A binder for this site on a ROK family protein from an unclassified Cetobacterium has to satisfy two kinds of chemistry at once. The edge of a target strand offers backbone groups that need precisely aligned hydrogen-bond partners, while the surrounding helices present hydrophobic side chains that need a complementary surface. All structures and effects on binding described here come from computational prediction, and none has been measured.

Target sequence: ESSVAAEFGHIQIVKNGVQCGCGSKGCYQSYASMTALLRLAEEKIGKKLNGKEIFNEVHKNNIKYKEVVDEWADYFTDGLATLIYIFNPSLIVVGGGVSKQGSFLKEIFQKSLEKKVMKNYLDILEIKMAEMGNDAGMLGASYLLLEKIK

Starting binder, a 92-residue miniprotein: EEIEINNQEDLIEIIAEIMNLAAETEDEEIKEKLKELLEKIVELMREAGYKVLPIQDSDGSFIIAGGAEEPSEELLEEVVELVTELLEEFAQ

Backbone model:
């Protein structure tokens, strides 16, 4: 407990929102994670889906799926806007399951942020989605070799 | 041949790959070791002034916010050491 990392997933972004295991309602993690996207999609579309299925339909221009992703992204960028105003960063990287949609999500996030954040903050900001690169590929290749040995 | 982490982009990409590997591996012992590695790297990054902000543990979602400065050579060397140690452990 000497150093507690920021519990950003528990900032409250929705008043009277989804109940969180932390005891509060409306916590960011309940709205802005891949888990949250899957939950929203199941609620709005009426069937259990994974991220690949959701984004395949978005790429086919299925309006219902596009609306789900846009709603989820709106929650996601609420947290990003908060970070931008608190820290005035020059770089934000979004990683994990969310980043698998790469530049497509980056554009959605950027468009959403343009409505939420003053231009001068966005002018100095680069948003990246964490994707496999050369060095990450080296680590992944090393791991695959180790798995083969087992 | 050798893991090279030369700049901020490399550091971020290594973190992303560790998270992906931890999420995809079915071996719980390996998954736990990958998570331990990630925690050590994140701690080093926070000591270096990065804001590393997990969102949801179960799916590994995170945000990293940083300034304009490249990470120090010392930070990069420490991360390389940690990754190398884990890979050597896996090779046993």
């Amino acid at each position: 407990e000497s150093s507690v990392a920021a519990e950003f997933g528990h900032i409250q972004i929705v008043k009277n929102g989804v109940q969180c295991g932390c005891g509060s309602k409306g916590c960011y993690q309940s709205y802005a994670s891949m888990t949250a996207l899957l939950r929203l999609a199941e609620e709005k579309i009426g069937k259990k889906l994974n991220g690949k299925e959701i984004f395949n339909e978005v790429h086919k221009n299925n309006i219902k799926y596009k609306e789900v992703v846009d709603e989820w992204a709106d929650y996601f960028t609420d947290g990003l806007a908060t970070l931008i105003y608190i820290f005035n960063p020059s770089l934000i990287v979004v990683g994990g399951g969310v980043s698998k949609q790469g530049s497509f999500l980056k554009e959605i996030f950027q468009k959403s942020l343009e409505k939420k954040v003053m231009k001068n903050y966005l002018d100095i900001l680069e948003i990246k989605m964490a994707e496999m690169g050369n060095d990450a590929g080296m680590l992944g290749a090393s791991y695959l070799l180790l798995e083969k040995i087992k | 041949e050798e893991i090279e982490i030369n700049n901020q982009e490399d550091l971020i990409e290594i973190i992303a790959e560790i998270m992906n590997l931890a999420a995809e591996t079915e071996d719980e012992e390996i998954k736990e070791k990958l998570k331990e590695l990630l925690e050590k790297i994140v701690e080093l990054m926070r000591e270096a002034g990065y804001k590393v902000l997990p969102i949801q543990d179960s799916d590994g979602s995170f945000i990293i916010a940083g300034g304009a400065e490249e990470p120090s050579e010392e930070l990069l060397e420490e991360v390389v050491e940690l990754v190398t140690e884990l890979l050597e452990e896996f090779a046993q």

Initially, the binder's second strand pairs with the target backbone between Ser90 and Gly95, with further contacts from its first strand, its loops and its first and third helices. Each variant is made from, and compared with, the parent, meaning the best design so far.

## Variant 1: L34I and I63K

Binder Leu34, in the second helix, has no steady target contact, whereas Ile63, in the second strand, rests against target Leu80 and Leu83. The pair of mutations is predicted to be very harmful. No reliable bound pose emerges. Burying a lysine charge among leucines is a likely cause, although L34I may contribute.

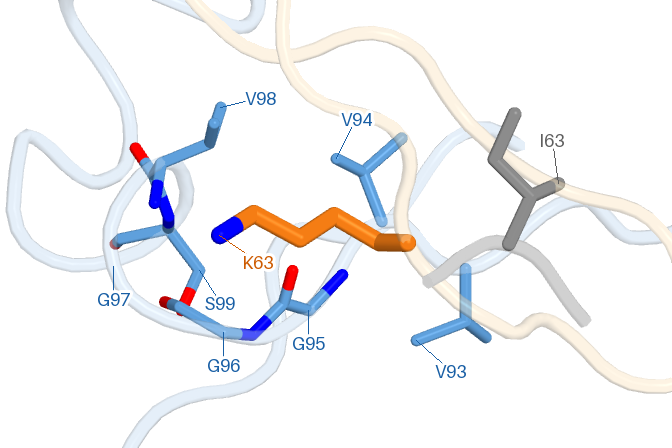
I63K laid onto the parent's pose near target Val93 to Ser99, with the old side chain gray, the new one orange and target residues blue. Each close-up shows one of several predicted models, with close polar atoms joined by dashes; the description keeps to bonds found in a majority of the models.

## Variant 2: E24K and S61N

Binder Glu24, in the first helix, grazes target Lys100, and binder Ser61, in the second strand, lightly touches target Ser33, Met34, Gly95, Gly96 and Val98. These mutations are predicted to weaken binding. The binder's placement becomes uncertain, perhaps because lysine now faces lysine, or because asparagine suits the glycine-rich surroundings poorly.

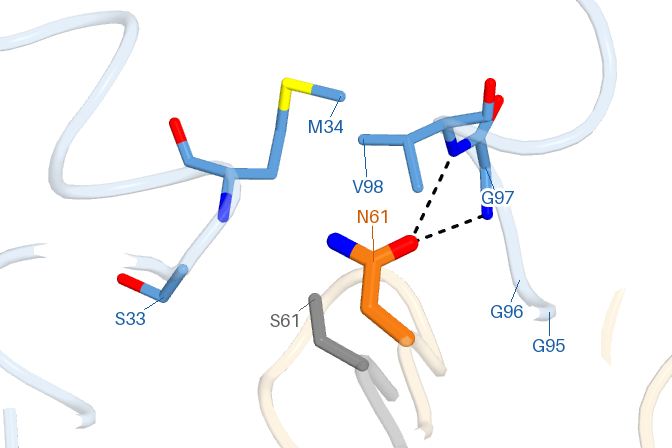
S61N beside target Ser33, Met34 and Gly95 to Val98.

## Variant 3: E24K and A91G

The same charge reversal near target Lys100 accompanies a mutation of binder Ala91, which brushes target Leu146 from the end of the third helix. The result is computed to be unfavorable, again without a dependable pose. E24K is the common suspect, but glycine could also fray the helix end.

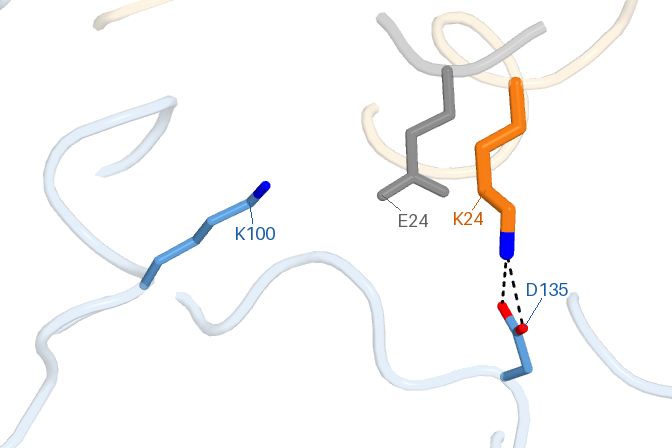
E24K with target Lys100 and Asp135.

## Variant 4: L21I and I64L

Binder Leu21, in the first helix, has no lasting target contact, while binder Ile64 pairs its backbone with target Val93. This variant is predicted to be harmful. Ile21 reaches target Gly140 and Tyr143 and the pairing survives, but binder Gln56 loses target Gln29, and binder Ile63 trades target Leu83 for Tyr28. Altered side-chain branching may disturb packing some distance away.

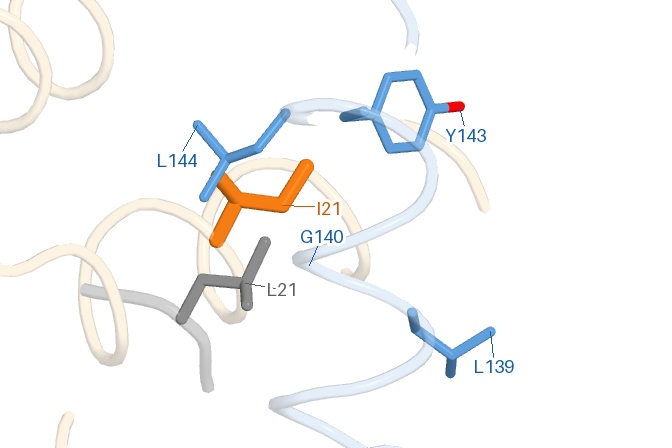
L21I near target Leu139, Gly140, Tyr143 and Leu144.

## Variant 5: I12L and V83G

In the binder's first helix, Ile12 lies against target Val93; in its third, Val83 makes no regular target contact. The mutations are predicted to weaken binding greatly. The complex has no well-defined arrangement, possibly because glycine destabilizes the helix and removes packing within the binder itself.

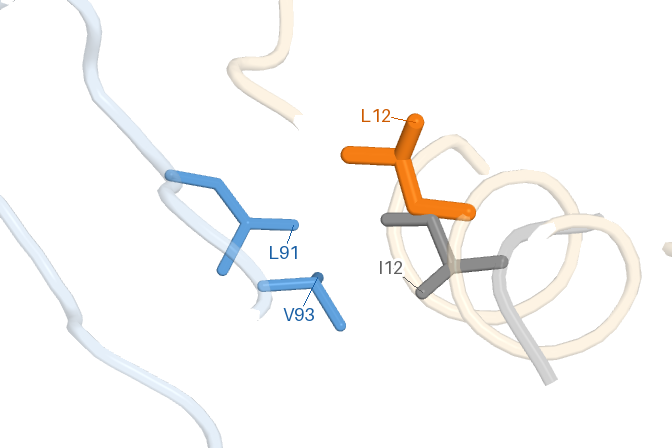
I12L with target Leu91 and Val93.

## Variant 6: D59P and F90Y

Binder Asp59, in the loop between the strands, hydrogen-bonds to the backbone of target Met34 and Thr35 and to the Thr35 side chain. Binder Phe90, in the third helix, has no steady target partner. The combination is computed to be unfavorable and yields no trustworthy pose. Proline cannot reproduce aspartate's hydrogen bonds, so the loop probably loses an anchor.

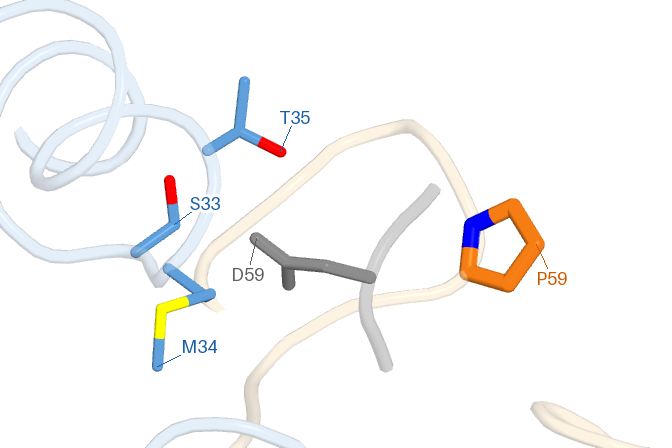
D59P laid onto the parent's pose beside target Ser33, Met34 and Thr35.

## Variant 7: S58N and F90Y

F90Y now accompanies a mutation of binder Ser58, a loop residue in marginal contact with target Thr35. This pairing is predicted to be harmful. The binder cannot be placed reliably, so contacts offer no explanation. The shared tyrosine may be costly, but it is not tested alone.

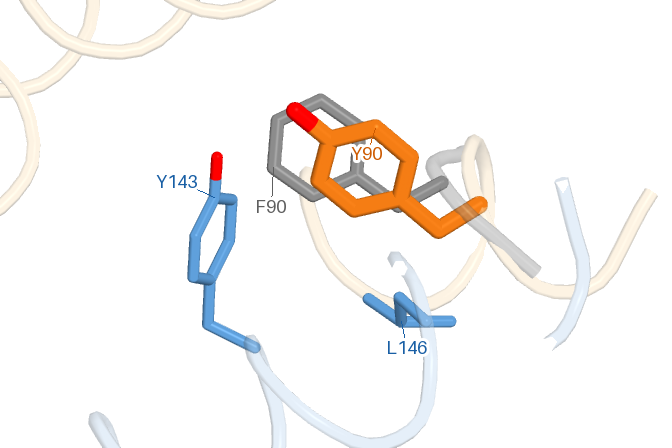
F90Y laid onto the parent's pose near target Tyr143 and Leu146.

## Variant 8: E24Y and Q56H

Binder Glu24 skims target Lys100, and binder Gln56, in the first strand, sits against target Gln29 and Ser33. The mutations are predicted to weaken binding. Both new residues keep those contacts, and the first helix gains others with target Gly137, Met138 and Leu139. The contacts do not account for the decline.

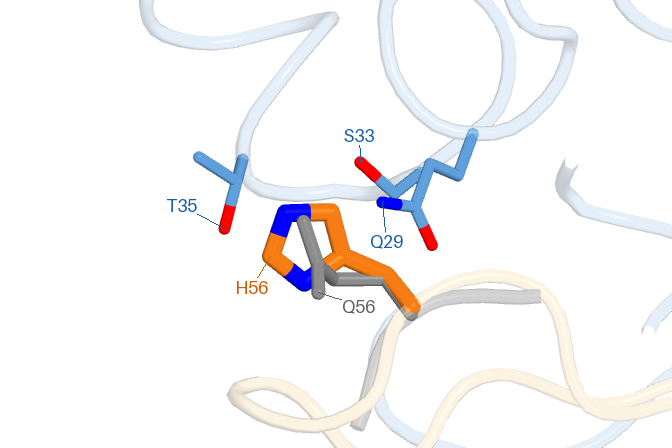
Q56H with target Gln29, Ser33 and Thr35.

## Variant 9: E13L and G66A

Binder Glu13, in the first helix, has no stable target contact, while binder Gly66 pairs with the backbone of target Ser90 and Leu91. The variant is predicted to be helpful and becomes the parent.

Leu13 packs against target Val93 and Lys128, and Ala66 preserves the pairing. The pose shifts: binder Gln8 gains a hydrogen bond to target Ser90 and binder Asn20 meets target Met132, while the first strand gives up some packing. Leucine plausibly covers nonpolar surface better than glutamate, and alanine may stiffen the strand.

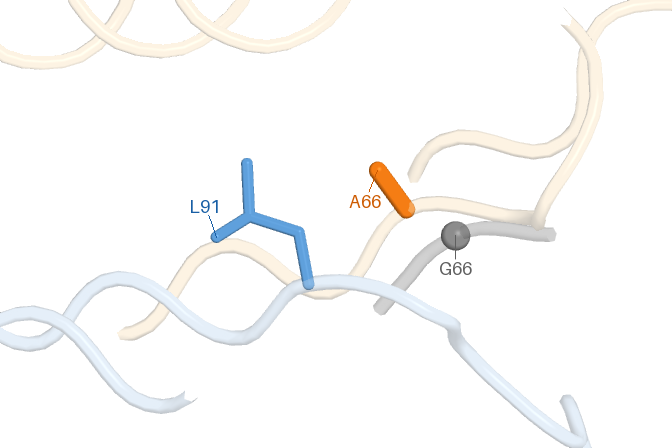
G66A beside target Leu91.

## Variant 10: N20S and I64M

Binder Asn20, in the first helix, leans on target Met132, and binder Ile64 pairs with target Val93. Replacing them is computed to be unfavorable. Met64 retains the backbone pairing, but Ser20 has no steady contact, and packing on target Val4 disappears elsewhere. Serine may simply be too short to reach the target.

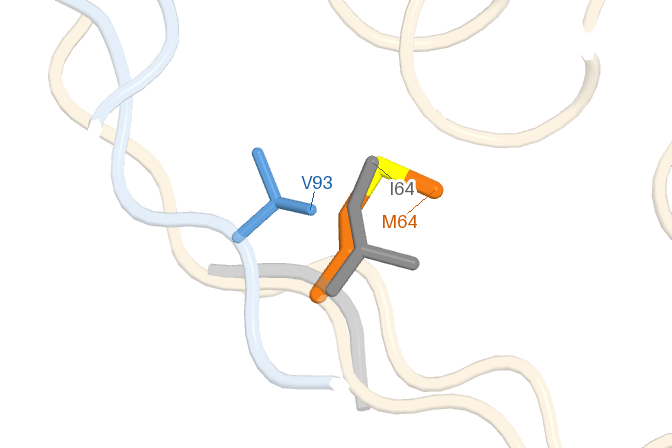
I64M beside target Val93.

## Variant 11: E4W and A16I

Binder Glu4, in the opening loop, just reaches target Met138, and binder Ala16, in the first helix, grazes target Val93 and Ala130. Enlarging both is predicted to be very harmful. No convincing pose remains. A light contact need not mean spare room, and isoleucine may wedge the helix away, though tryptophan could also interfere.

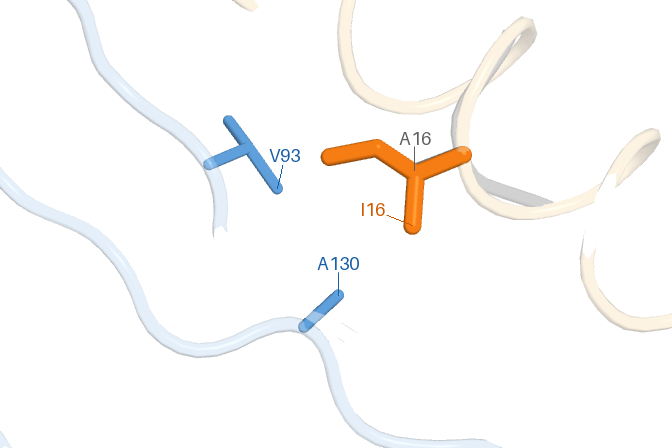
A16I laid onto the parent's pose near target Val93 and Ala130.

## Variant 12: I5V and L13V

Binder Ile5, in the opening loop, lacks a consistent target contact, whereas Leu13 touches target Val93 and Lys128. Shortening both is predicted to weaken binding sharply. Val13 loses those contacts and the pose shifts, restoring earlier first-strand packing but breaking the bond from binder Gln8 to target Ser90. This partial reversal of variant 9 suggests that leucine's reach helps set the pose.

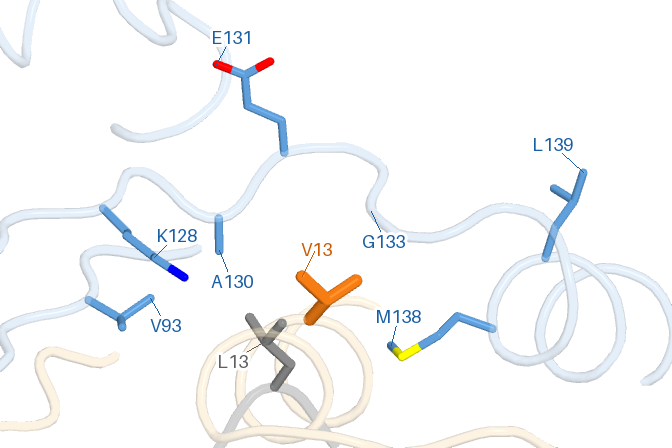
L13V with target Val93, Lys128, Ala130 and Met138 among the surrounding residues.

## Variant 13: N20M and S61D

In the parent, binder Asn20 contacts target Met132, and binder Ser61 hydrogen-bonds to the backbone of target Gly97. The mutations are predicted to strengthen binding greatly, and both are carried forward.

Met20 spreads across target Ala130, Glu131 and Met132, Asp61 keeps the hydrogen bond, and the first helix gains contacts with target Gly137 and Leu139. Methionine probably supplies reach that asparagine and serine lack. Aspartate may suit target Gly97 because backbone NH groups at the start of a helix welcome negative charge. The two contributions cannot be separated.

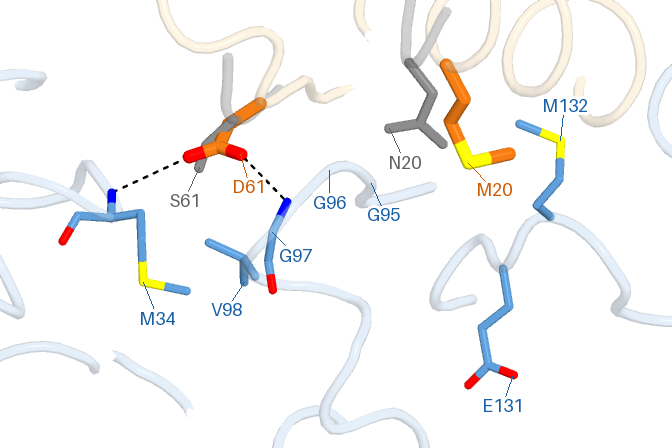
S61D and N20M with target Met34, Gly95 to Val98, Glu131 and Met132.

## Variant 14: Q8D and L87F

Binder Gln8 hydrogen-bonds to target Ser90 from the first helix, and binder Leu87 meets target Leu139 and Ser142 from the third. The variant is computed to be unfavorable. Asp8 scarcely reaches its partner, Phe87 moves to target Leu145 and Leu146, and binder Leu13 and Glu17 lose contacts. The bulkier ring may displace the first helix.

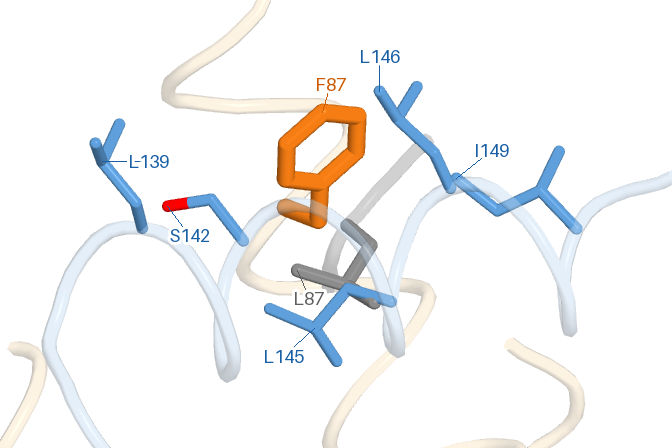
L87F among target Leu139, Ser142, Leu145, Leu146 and Ile149.

## Variant 15: K51R and A91L

Binder Lys51, in the loop before the first strand, lies against target Phe87 and hydrogen-bonds to its backbone. Binder Ala91 now has no steady target contact. These mutations are computed to be favorable, giving a new parent.

Arg51 adds a hydrogen bond to the backbone of target Asn88, and binder Leu91 nestles against target Leu144, Leu145 and Lys148. Arginine's broad hydrogen-bonding group and leucine's larger nonpolar surface could each help, apparently outweighing contacts lost by binder Gln8, Ile12 and Glu17.

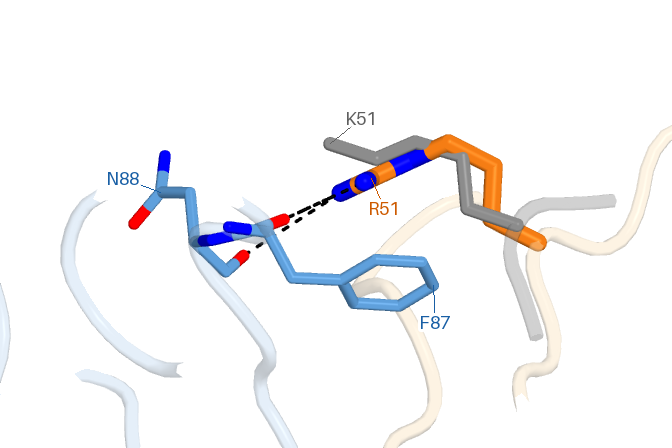
K51R with target Phe87 and Asn88.

## Variant 16: E17M and F62Q

Binder Glu17, in the first helix, contacts target Ser142 and hydrogen-bonds to its backbone. Binder Phe62 pairs with target Gly95 and covers both it and Ala130. The mutations are predicted to be very harmful, leaving the pose unresolved. Removing a polar anchor and an aromatic packing surface together is a plausible cause.

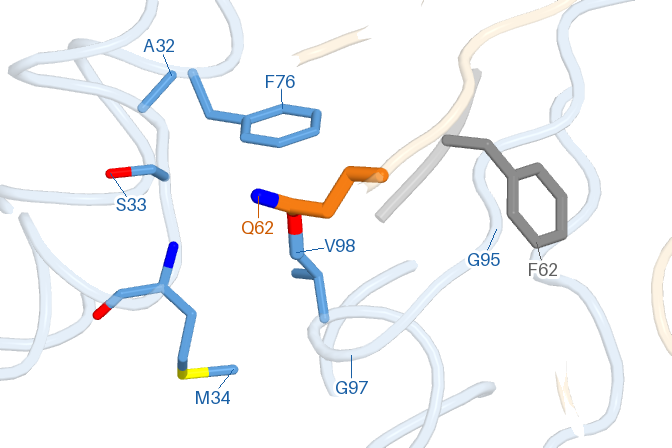
F62Q near target Ser33, Met34, Phe76, Gly95 and Val98.

## Variant 17: G67M and F90Y

Binder Gly67, just beyond the second strand, hydrogen-bonds through its backbone to target Ser90, and binder Phe90 now rests on target Leu145. The result is computed to be strongly unfavorable. Met67 keeps its bond and reaches target Phe87, but binder Arg51 loses its packing there and its bond to target Asn88. Tyr90 disengages from the target. Methionine may compete with arginine, while tyrosine's hydroxyl may fit poorly in nonpolar surroundings.

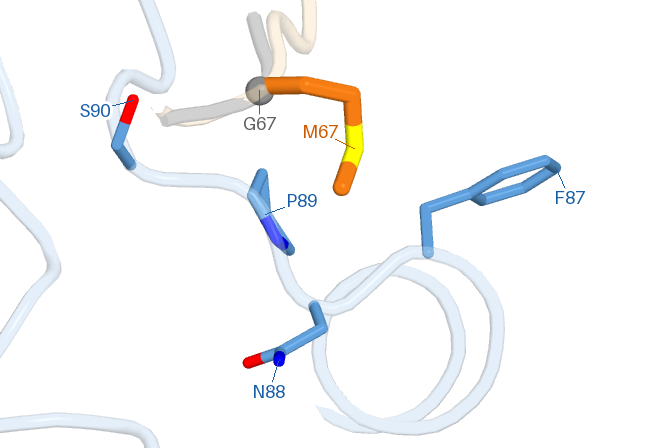
G67M beside target Phe87, Asn88, Pro89 and Ser90.

## Variant 18: D61Y and I64L

Binder Asp61 hydrogen-bonds to the backbone of target Gly97, and binder Ile64 pairs with target Val93. The mutations are predicted to weaken binding severely. In a shifted pose, Tyr61 pairs with target Gly95, while Leu64 abandons its pairing for target Leu83, Phe87 and Ile92. The strand appears to slip out of register. Since I64L retains the pairing in variant 4, tyrosine is the likelier trigger, although that variant has a different parent.

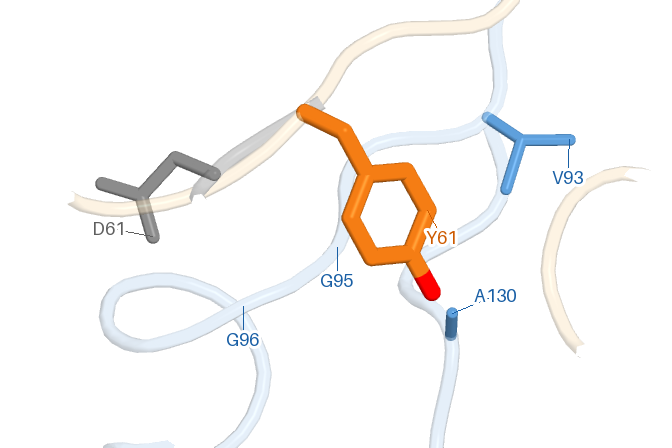
D61Y, with the parent laid onto the new pose, near target Val93, Gly95, Gly96 and Ala130.

## What the predictions favor

The best design is variant 15, which carries E13L, N20M, K51R, S61D, G66A and A91L. It is predicted to bind much better than the starting design, with a confidently modelled interface.

Final sequence: EEIEINNQEDLILIIAEIMMLAAETEDEEIKEKLKELLEKIVELMREAGYRVLPIQDSDGDFIIAAGAEEPSEELLEEVVELVTELLEEFLQ

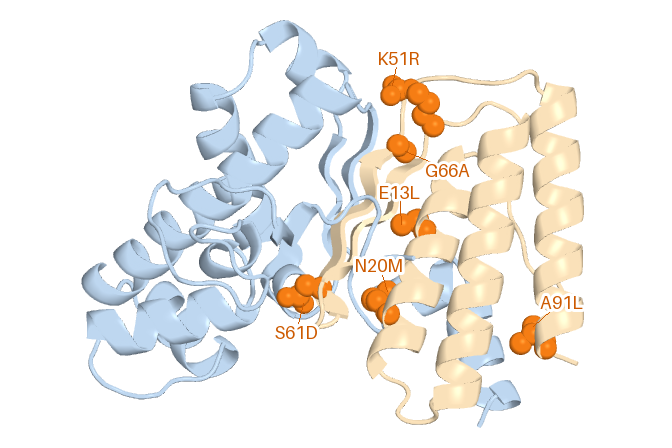
The whole final complex, with the target pale blue, the binder pale orange and side chains that differ from the start as orange spheres.

The predictions favor a binder strand held in register, with Phe62, Ile64 and Ala66 pairing along the target backbone from Gly95 to Ser90. Beside it, nonpolar binder residues at 53, 55, 63 and 65 cover target Phe8, Phe76, Leu80, Leu83 and Phe87. Polar anchors flank this region: binder Asp59 and Asp61 engage target Thr35 and Gly97, and binder Arg51 engages the backbone of target Phe87 and Asn88.

On the binder's helices, the predictions favor hydrophobic side chains with enough reach: leucine at 13 against target Met138, methionine at 20 against target Ala130 and Met132, and leucine at 91 against the target's last helix.

Because mutations come in pairs, warnings about single positions remain inferences. The predictions argue against charge at binder position 63, an aromatic ring at 61, bulk at 16 or 67, shorter side chains at 13 or 20, glycine in the third helix, and removal of the hydrogen-bonding groups at 17 or 59. Every variant that replaces binder Glu24, Ile64 or Phe90 is also computed to be unfavorable, even when it creates new contacts.